A surface that mixes exposed hydrophobic side chains with acidic and basic ones poses an awkward problem: a binder has to cover the greasy parts without stranding the charges beside them away from water. The site here was such a surface, on translation initiation factor IF-3 from Anaplasma, and the binder was an antibody Fv. However plausible they look, the structures and binding effects described here were all computed, not measured.

The target, possibly one domain of the protein: MSSIGQARSSSLKELKFRLNIEDNDYNIKLNNLKGFIEKGNKVKVSIRFVGRELQYKEVGLGILDRLVNDTEGVARPESSPRMDGNVMSMVFGSKGSGSSSSSLQ

The starting Fv: VH: QVQLVQSGAEVKKPGASVKVSCKASGYSITDGGINWMRQAPGQGLEWMGWIIELINGIKYADKFQGRVTFTLDTSISTAYMELSRLRSDDTAVYYCARSEIKFLSKDYWGQGTLVTVSS VL: DVVMTQSPLSLPVTLGQPASISCRSSQSLLRFGSYDRLHWYLQKPGQSPQLLIYKGSDRFSGVPDRFSGSGSGTDFTLKISRVEAEDVGVYYCMQNLHGPITFGQGTKLEIK

Structure prediction before any mutation:
């Protein structure tokens, strides 16, 4: 009987970040991201912009820059950030699953 | 015309605090954020953090976390930076700049405020 | 922290001649494999810094076309094709990809 019988989940988890996220909340979500990746999930990180907040896309991109740096060795982005309407998102997979991809839209 | 005008030079003793003001004219200070930088004598520029009223956002560089506070008084279009527990290596020219340094779409700096910390 | 290293630190130039300033970073500044978060500032004597070049090669509004930026990743160059008197000052490279934002030590350009 194989001791390696645990089924792997390959689901897409979502973590939502606020533009003004504080360091405590950031670290909690970072740890959750790493945990989901270690369990075999992909993680969609999303940031919603409301009204005039769209002037501050670079703040959102900065959060994603930080996540890419802080997950080095554990996860990697599957593509560049995407902006879909007023939501900025980026999908993270395991270290061996990502690909380089296109620039910001 | 956009201007950021800072308060005058200050001389402080170690352990004291300093509060530098940055008054905006030519735009509403709520329409953009404010970055704070400093430049020690003979050294390069150092980023201290930013405040953006529209998103209720404040970010302090880790080096200054716990010693620096950014505030705004929108009624007089003025931003403030307060640095506490001053040490001699806090001697620098302190700059405010319109927050677009991170975004680089606009780049307006105050004239600088020299803070000297000496025993 | 990302260390930004400029070369040379002192750059005397004859009026009308070209000038070139190098900036190297301790980490890649290429954002998402797409564009560099490397920028150049000029601090003229007695003035605050002013932006010249952003994202490695894009000229900021009002900057003359004699200024150009090139390079990618960790190695960047600022060039002035014909130095003019108003170009005197200290030039800084700056990165804003990795926290905290960091600047080079500066290159002092002087007319000799």
């Amino acid at each position: 009987m194989s001791s390696i019988g645990q089924a792997r989940s390959s689901s897409l988890k979502e973590l939502k970040f606020r533009l003004n996220i504080e360091d405590n909340d950031y670290n909690i979500k970072l740890n959750n991201l790493k945990g989901f990746i270690e369990k075999g999930n992909k993680v969609k990180v999303s940031i919603r912009f409301v009204g005039r907040e769209l002037q501050y896309k670079e703040v959102g991109l900065g959060i994603l820059d930080r996540l890419v740096n802080d997950t080095e060795g554990v996860a990697r982005p599957e593509s560049s950030p995407r902006m879909d309407g007023n939501v900025m998102s980026m999908v993270f997979g395991s270290k061996g699953s990502g690909s380089s991809s296109s620039s910001l839209q | 015309q956009v201007q950021l005008v800072q308060s005058g030079a200050e001389v402080k003793k170690p352990g004291a605090s300093v509060k530098v003001s940055c008054k905006a004219s030519g735009y509403s200070i709520t329409d953009g954020g404010i970055n704070w930088m400093r430049q020690a004598p003979g050294q390069g520029l150092e980023w201290m953090g930013w405040i953006i009223e529209l998103i209720n956002g404040i970010k302090y560089a880790d080096k200054f976390q716990g010693r620096v506070t950014f505030t705004l008084d929108t009624s007089i279009s003025t931003a403030y930076m307060e640095l506490s527990r001053l040490r001699s290596d806090d001697t620098a020219v302190y700059y405010c700049a319109r927050s677009e340094i991170k975004f680089l779409s606009k780049d307006y700096w105050g004239q600088g405020t020299l803070v000297t910390v000496s025993s | 922290d990302v260390v930004m290293t400029q070369s040379p630190l002192s750059l005397p130039v004859t009026l009308g001649q070209p000038a070139s300033i190098s900036c190297r970073s301790s980490q890649s500044l290429l954002r998402f494999g797409s564009y560099d978060r490397l920028h150049w500032y000029l601090q003229k004597p007695g003035q605050s810094p002013q932006l010249l070049i952003y994202k490695g090669s894009d000229r900021f509004s009002g900057v003359p076309d004699r200024f150009s930026g090139s390079g990618s990743g960790t190695d960047f160059t600022l060039k002035i094709s014909r130095v003019e008197a108003e170009d005197v000052g200290v030039y800084y490279c700056m990165q804003n990809l990795h926290g905290p934002i960091t600047f080079g030590q500066g290159t002092k350009l002087e007319i000799k």

Numbering runs sequentially along each chain rather than by an antibody scheme. In the starting model, the heavy-chain loops gathered around target Arg52 and Tyr56, while the light-chain loops lay along the helix bearing target Glu58, Leu61 and Asp65. Each design was made from, and compared with, the best one so far, called the parent sequence.

If I had to sum up the prediction for heavy-chain D31E with light-chain S34H in a word, it would be worse. Heavy-chain Asp31 had formed a salt bridge with target Arg52, whereas light-chain Ser34 had no stable partner. A longer acid may have fitted that bridge poorly, but the variant could not be placed reliably, and neither edit could be singled out.

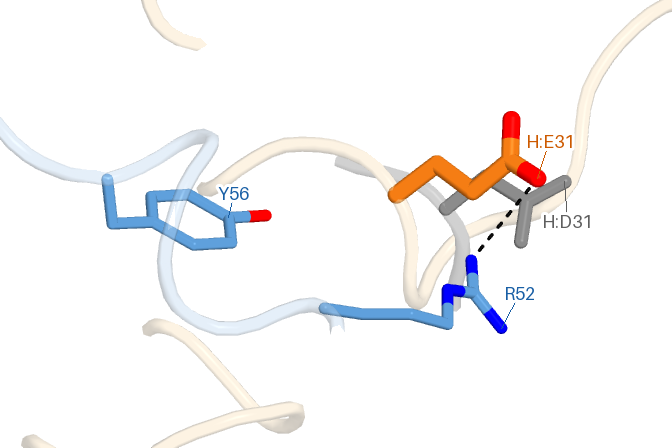
Heavy-chain D31E beside target Arg52 and Tyr56, with the old side chain in gray, the new one in orange and the target's residues in blue. Only one of the repeated predictions is pictured each time, with dashes for its possible hydrogen bonds; the text follows the consensus of the predictions, so the two can differ.

Predicted engagement of the target waned sharply with heavy-chain N56H and light-chain R37E. Heavy-chain Asn56 had only grazed target Asn20, but light-chain Arg37 had paired with target Glu58. Setting acid against acid was the likelier culprit, although the edits came together and the new binding geometry was uncertain.

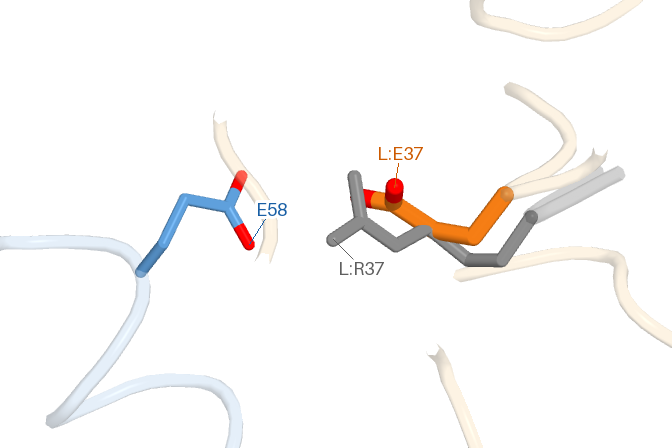
Light-chain R37E and target Glu58, with the variant superimposed on the parent's pose.

Following heavy-chain I55T and F103P, the Fv was predicted to bind much more weakly. Its Ile55 had rested against target Leu19 and Val59, with a backbone hydrogen bond to Asn20, and its Phe103 against target Tyr56 and Glu58. No dependable pose emerged. Threonine offers less hydrophobic surface, and proline removes an aromatic ring while constraining the loop, so either could have done the damage.

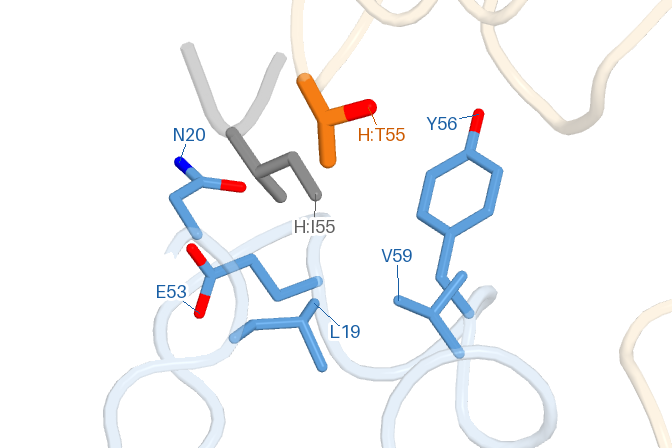
Heavy-chain I55T among target Leu19, Asn20, Glu53, Tyr56 and Val59.

Carrying light-chain H98R, the Fv was predicted to bind better than the parent sequence. The histidine had scarcely reached target Asn69; arginine lay against it and formed a salt bridge with target Asp65. A long, reliably charged side chain presumably suited this acidic stretch of helix. Packing shifted elsewhere too, with heavy-chain Ile55 meeting target Tyr56. The edit was carried forward.

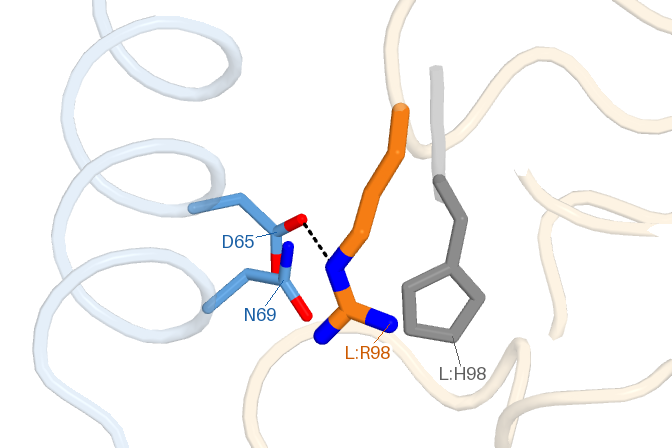
Light-chain H98R with target Asp65 and Asn69.

As for heavy-chain G33F with light-chain F32H, modelled binding was looser. Light-chain Phe32 had covered target Leu61, Leu64, Asp65, Pro81 and Met90. The Fv now sat differently, with the histidine hydrogen-bonded to target Asp23 and Arg66, and the new heavy-chain Phe33 on target Leu61, where glycine had only brushed Tyr56. Either polarity at a greasy patch or bulk in place of glycine could have displaced it.

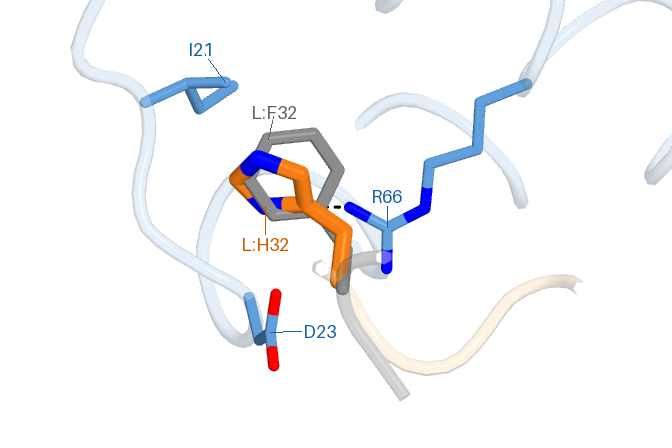
Light-chain F32H near target Ile21, Asp23 and Arg66, with the parent superimposed on the new pose.

The heavy-chain L54S variant was expected to bind about as well as the parent sequence. Leucine had leaned on target Arg52, Gln55 and Tyr56. In an altered pose, serine touched target Arg82 and hydrogen-bonded to the backbone at Pro81 and Met83. Because the whole arrangement changed, the tie said little about serine at the original site, and leucine stayed.

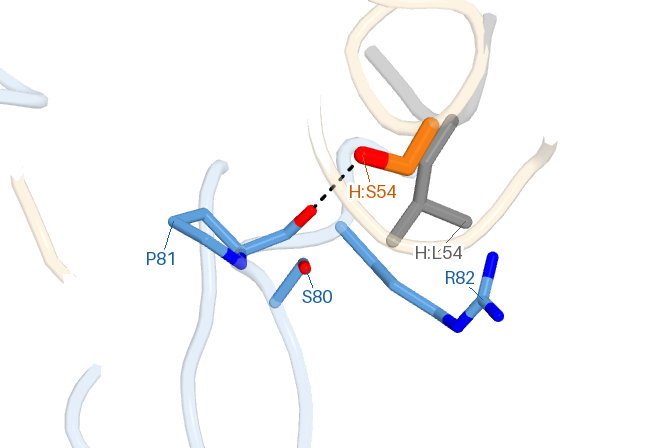
Heavy-chain L54S near target Ser80, Pro81 and Arg82, with the parent superimposed on the new pose.

In a word, the forecast for light-chain R37G was worse. The salt bridge to target Glu58 disappeared, and glycine put nothing in its place. With no opposing charge introduced, this suggested that the bridge itself was useful, though a more flexible loop may also have cost something.

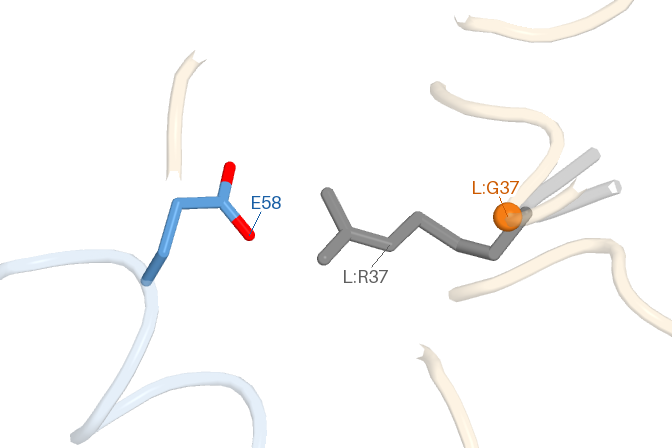
Light-chain R37G with target Glu58.

Computed engagement by the light-chain R31E variant fell steeply. Arginine had bridged to target Glu58 and lain against Leu61; glutamate kept only a glancing contact with Leu61. Target Glu58 also lost its hydrogen bond from light-chain Tyr35 and met heavy-chain Ile101 and Lys102 instead. I would infer that an acid facing this acidic helix upset the surrounding network.

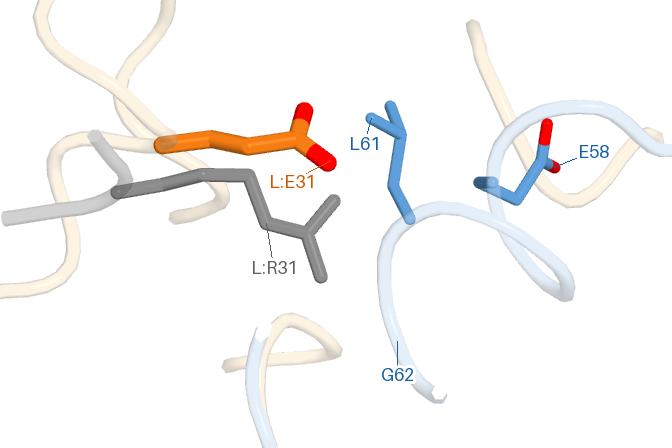
Light-chain R31E beside target Glu58, Leu61 and Gly62.

After heavy-chain T30S and light-chain R98K, predicted binding was far weaker. Serine lost the threonine's marginal contact with target Arg52, and lysine kept neither the arginine's bridge to target Asp65 nor its packing on Asn69. The light-chain loss looked the more serious, suggesting that arginine's reach and broad guanidinium group mattered beyond charge alone, but the edits were not separated.

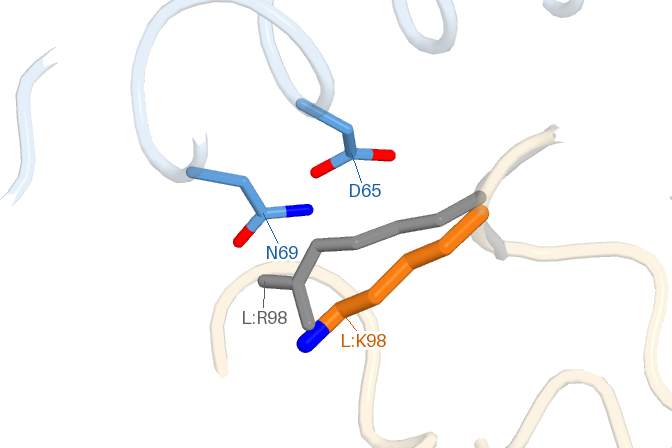
Light-chain R98K with target Asp65 and Asn69.

With heavy-chain K106L and light-chain G99N, the Fv bound better in the model than the parent sequence. Neither position held a lasting target contact before or after, so direct contacts did not explain the gain. The loops may have resettled: heavy-chain Gly32 gained a backbone hydrogen bond to target Tyr56, heavy-chain Leu104 packed against that tyrosine, and heavy-chain Ile101 replaced Leu54 against target Gln55. Both edits entered the parent sequence.

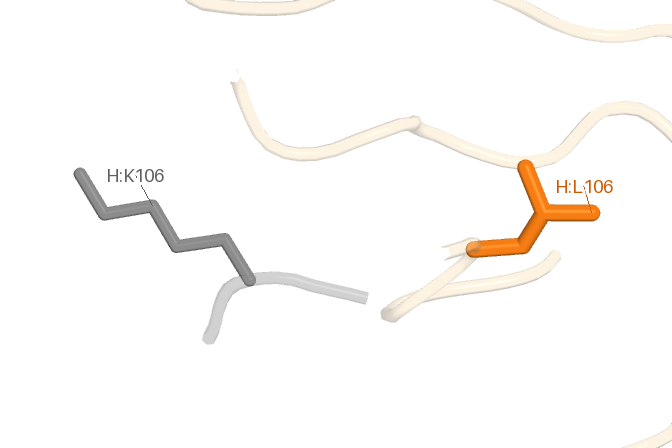
Heavy-chain K106L, with the parent superimposed on the new pose and no target residue near enough to draw.

Regarding light-chain R31L, predicted binding matched that of the parent sequence. By now the arginine was paired with target Asp65; leucine gave up that bridge but lay against target Leu61 and Asp65. Added packing may have offset the lost ion pair, so a positive charge seemed dispensable here. The edit was not kept.

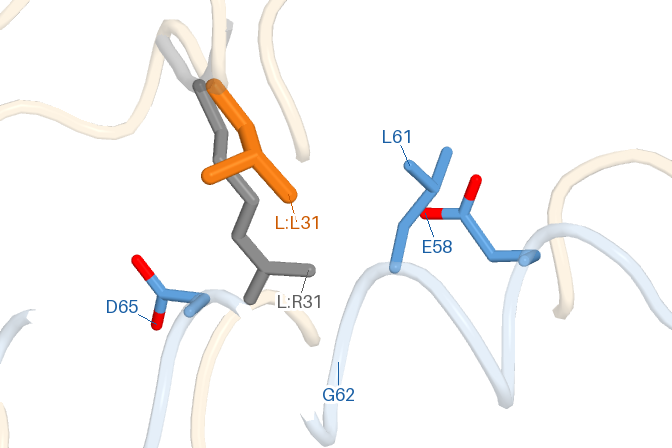
Light-chain R31L among target Glu58, Leu61, Gly62 and Asp65.

The light-chain F32L variant was predicted to bind about as avidly as the parent sequence. Leucine retained the ring's contacts with target Leu64, Pro81 and Met90 while losing Leu61, Asp65 and Val68, and light-chain Leu97 picked up target Asp65. Covering the heart of this hydrophobic patch apparently did not require an aromatic ring. Phenylalanine remained.

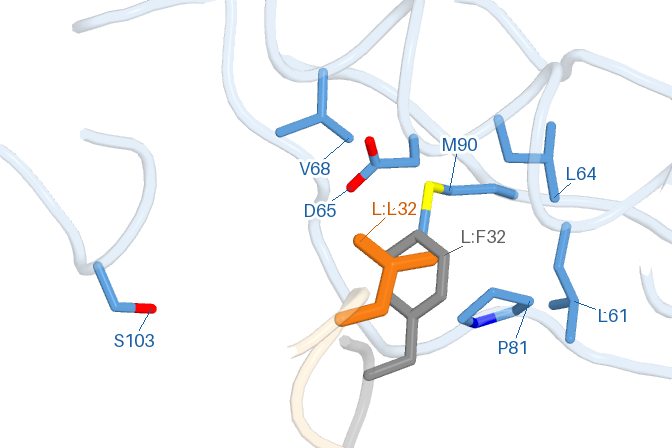
Light-chain F32L with target residues including Leu61, Leu64, Val68, Pro81 and Met90.

My one-word summary of the prediction for light-chain R37D would be worse. The salt bridge to target Glu58 gave way to two negative charges close together. Glycine, aspartate and, in a paired edit, glutamate had all fared poorly here, most simply because none could supply a countercharge for that acid.

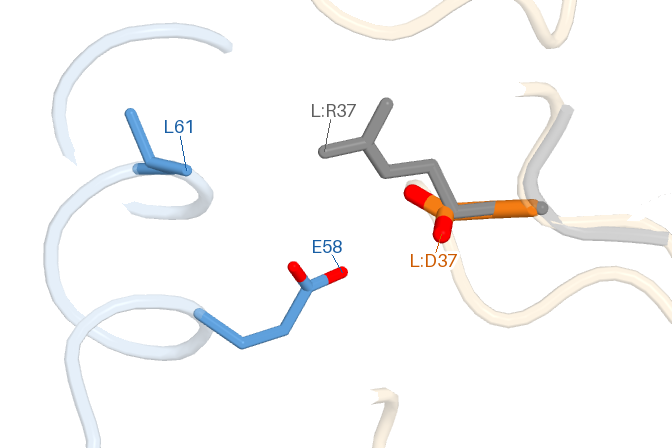
Light-chain R37D beside target Glu58 and Leu61.

Modelled engagement by the heavy-chain L104Y variant weakened. Tyrosine kept the leucine's contacts with target Tyr56 and Glu58 and added Val59. Meanwhile target Tyr56 gained a backbone hydrogen bond with heavy-chain Thr30 and lost its packing with heavy-chain Ile101. The contacts gave no clear explanation, though the larger, more polar side chain may have crowded its neighbours.

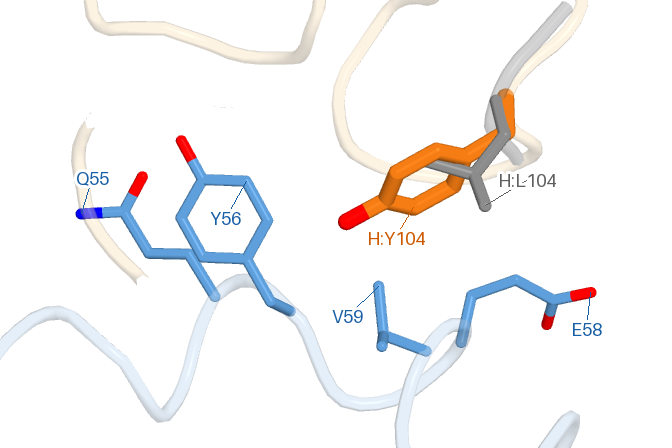
Heavy-chain L104Y among target Gln55, Tyr56, Glu58 and Val59.

Following heavy-chain G57T and light-chain Y35R, the Fv was expected to bind about as strongly as before. Threonine settled against target Asn20, which glycine had hardly reached, but heavy-chain Ile55 lost its backbone hydrogen bond there. Arginine did not replace the tyrosine's hydrogen bond to target Glu58. Gains and losses may have cancelled, and neither edit was retained.

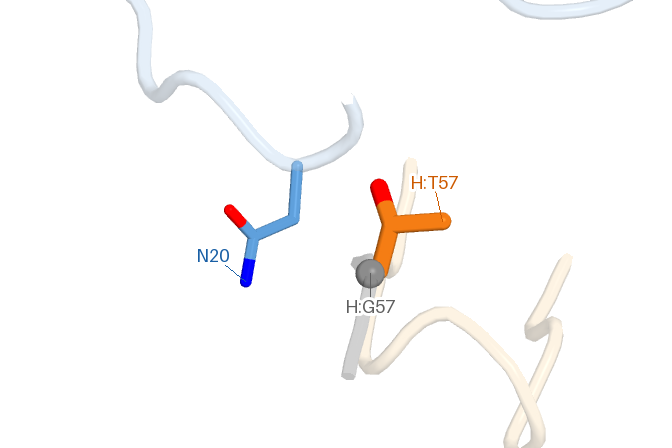
Heavy-chain G57T with target Asn20.

Carrying light-chain G33L, the Fv was computed to bind much like the parent sequence. Neither glycine nor leucine made a persistent target contact, so the extra hydrophobic surface probably had nothing to bury itself against. Glycine stayed.

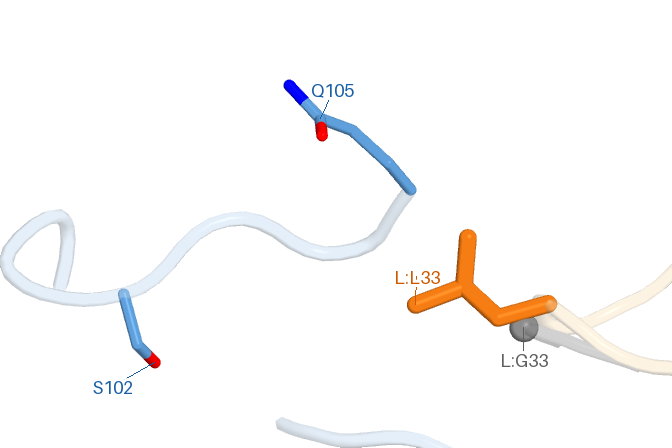
Light-chain G33L with target Ser102 and Gln105.

For heavy-chain K59R with light-chain R31T, predicted affinity was essentially unchanged. Lysine had bridged to target Asp23 and hydrogen-bonded to the Ile21 backbone, while sitting near the like charge of Arg66; arginine instead bonded to the backbone of target Leu19 and Ile21. On the light chain, threonine replaced the salt bridge to target Asp65 with a hydrogen bond. These looked like even exchanges, and the parent sequence stood.

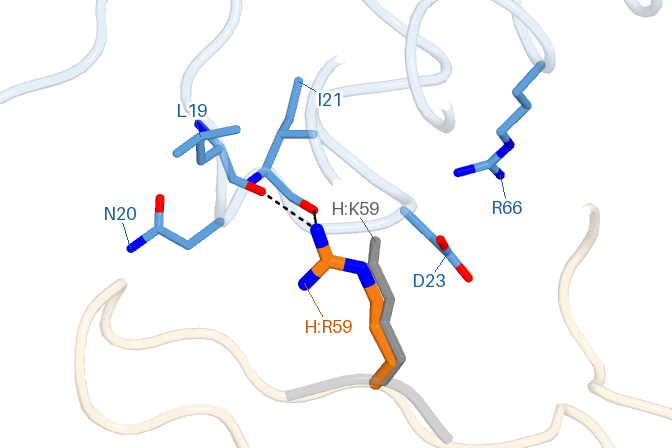
Heavy-chain K59R among target Leu19, Asn20, Ile21, Asp23 and Arg66.

The variant with heavy-chain I101T and light-chain P100T was predicted to bind more avidly than the parent sequence. Heavy-chain Thr101 lay on target Gln55 and Tyr56 as isoleucine had, and light-chain position 100 still had no regular partner. Nearby, however, light-chain Asn99 gained packing on target Val59 and a hydrogen bond to its backbone. Light-chain Arg98 met target Arg66 while losing a hydrogen bond to Asn69, and heavy-chain Lys59 lost one to target Ile21. Removing proline may have let the loop settle closer, but neither edit was tested alone. Both were kept.

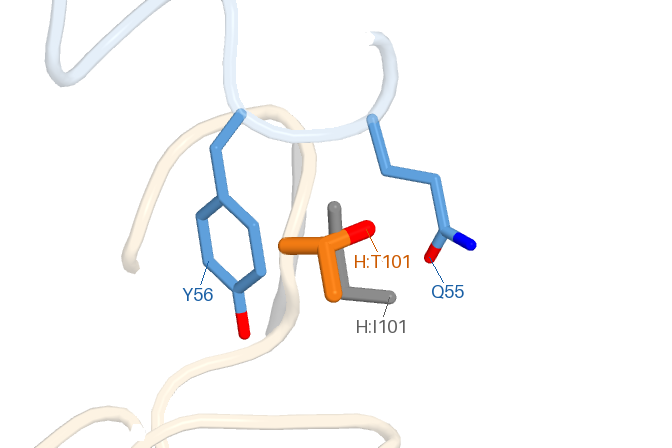
Heavy-chain I101T with target Gln55 and Tyr56.

That design was the best overall, with predicted binding far better than the start. It carried heavy-chain I101T and K106L and light-chain H98R, G99N and P100T.

Its sequence: VH: QVQLVQSGAEVKKPGASVKVSCKASGYSITDGGINWMRQAPGQGLEWMGWIIELINGIKYADKFQGRVTFTLDTSISTAYMELSRLRSDDTAVYYCARSETKFLSLDYWGQGTLVTVSS VL: DVVMTQSPLSLPVTLGQPASISCRSSQSLLRFGSYDRLHWYLQKPGQSPQLLIYKGSDRFSGVPDRFSGSGSGTDFTLKISRVEAEDVGVYYCMQNLRNTITFGQGTKLEIK

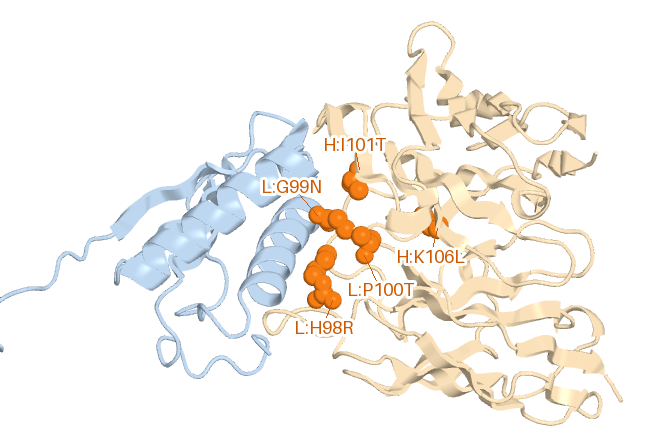
The whole final complex, with the target in pale blue, the Fv in pale orange and the side chains that differ from the start as orange spheres.

Above all, the predictions favored arginines facing the target's acidic helix: light-chain Arg37 for Glu58 and light-chain Arg98 for Asp65. They also favored a hydrophobe, phenylalanine or leucine, at light-chain position 32 over target Leu64, Pro81 and Met90. Around target Tyr56, the confidently modelled final interface used the medium-sized side chains of heavy-chain Ile52, Leu54, Ile55, Thr101 and Leu104, with heavy-chain Asp31 pairing with target Arg52. Light-chain position 31 was more forgiving, accepting leucine or, in a paired edit, threonine, and loop positions just off the interface seemed worth varying, although their gains came only in pairs.

The predictions argued against acids at light-chain positions 31 and 37, against stripping the side chain from light-chain position 37, and against tyrosine at heavy-chain position 104. Less certainly, because the edits were paired, they disfavored lysine at light-chain position 98, histidine at light-chain position 32, and giving up the hydrophobic bulk of heavy-chain Ile55 and Phe103.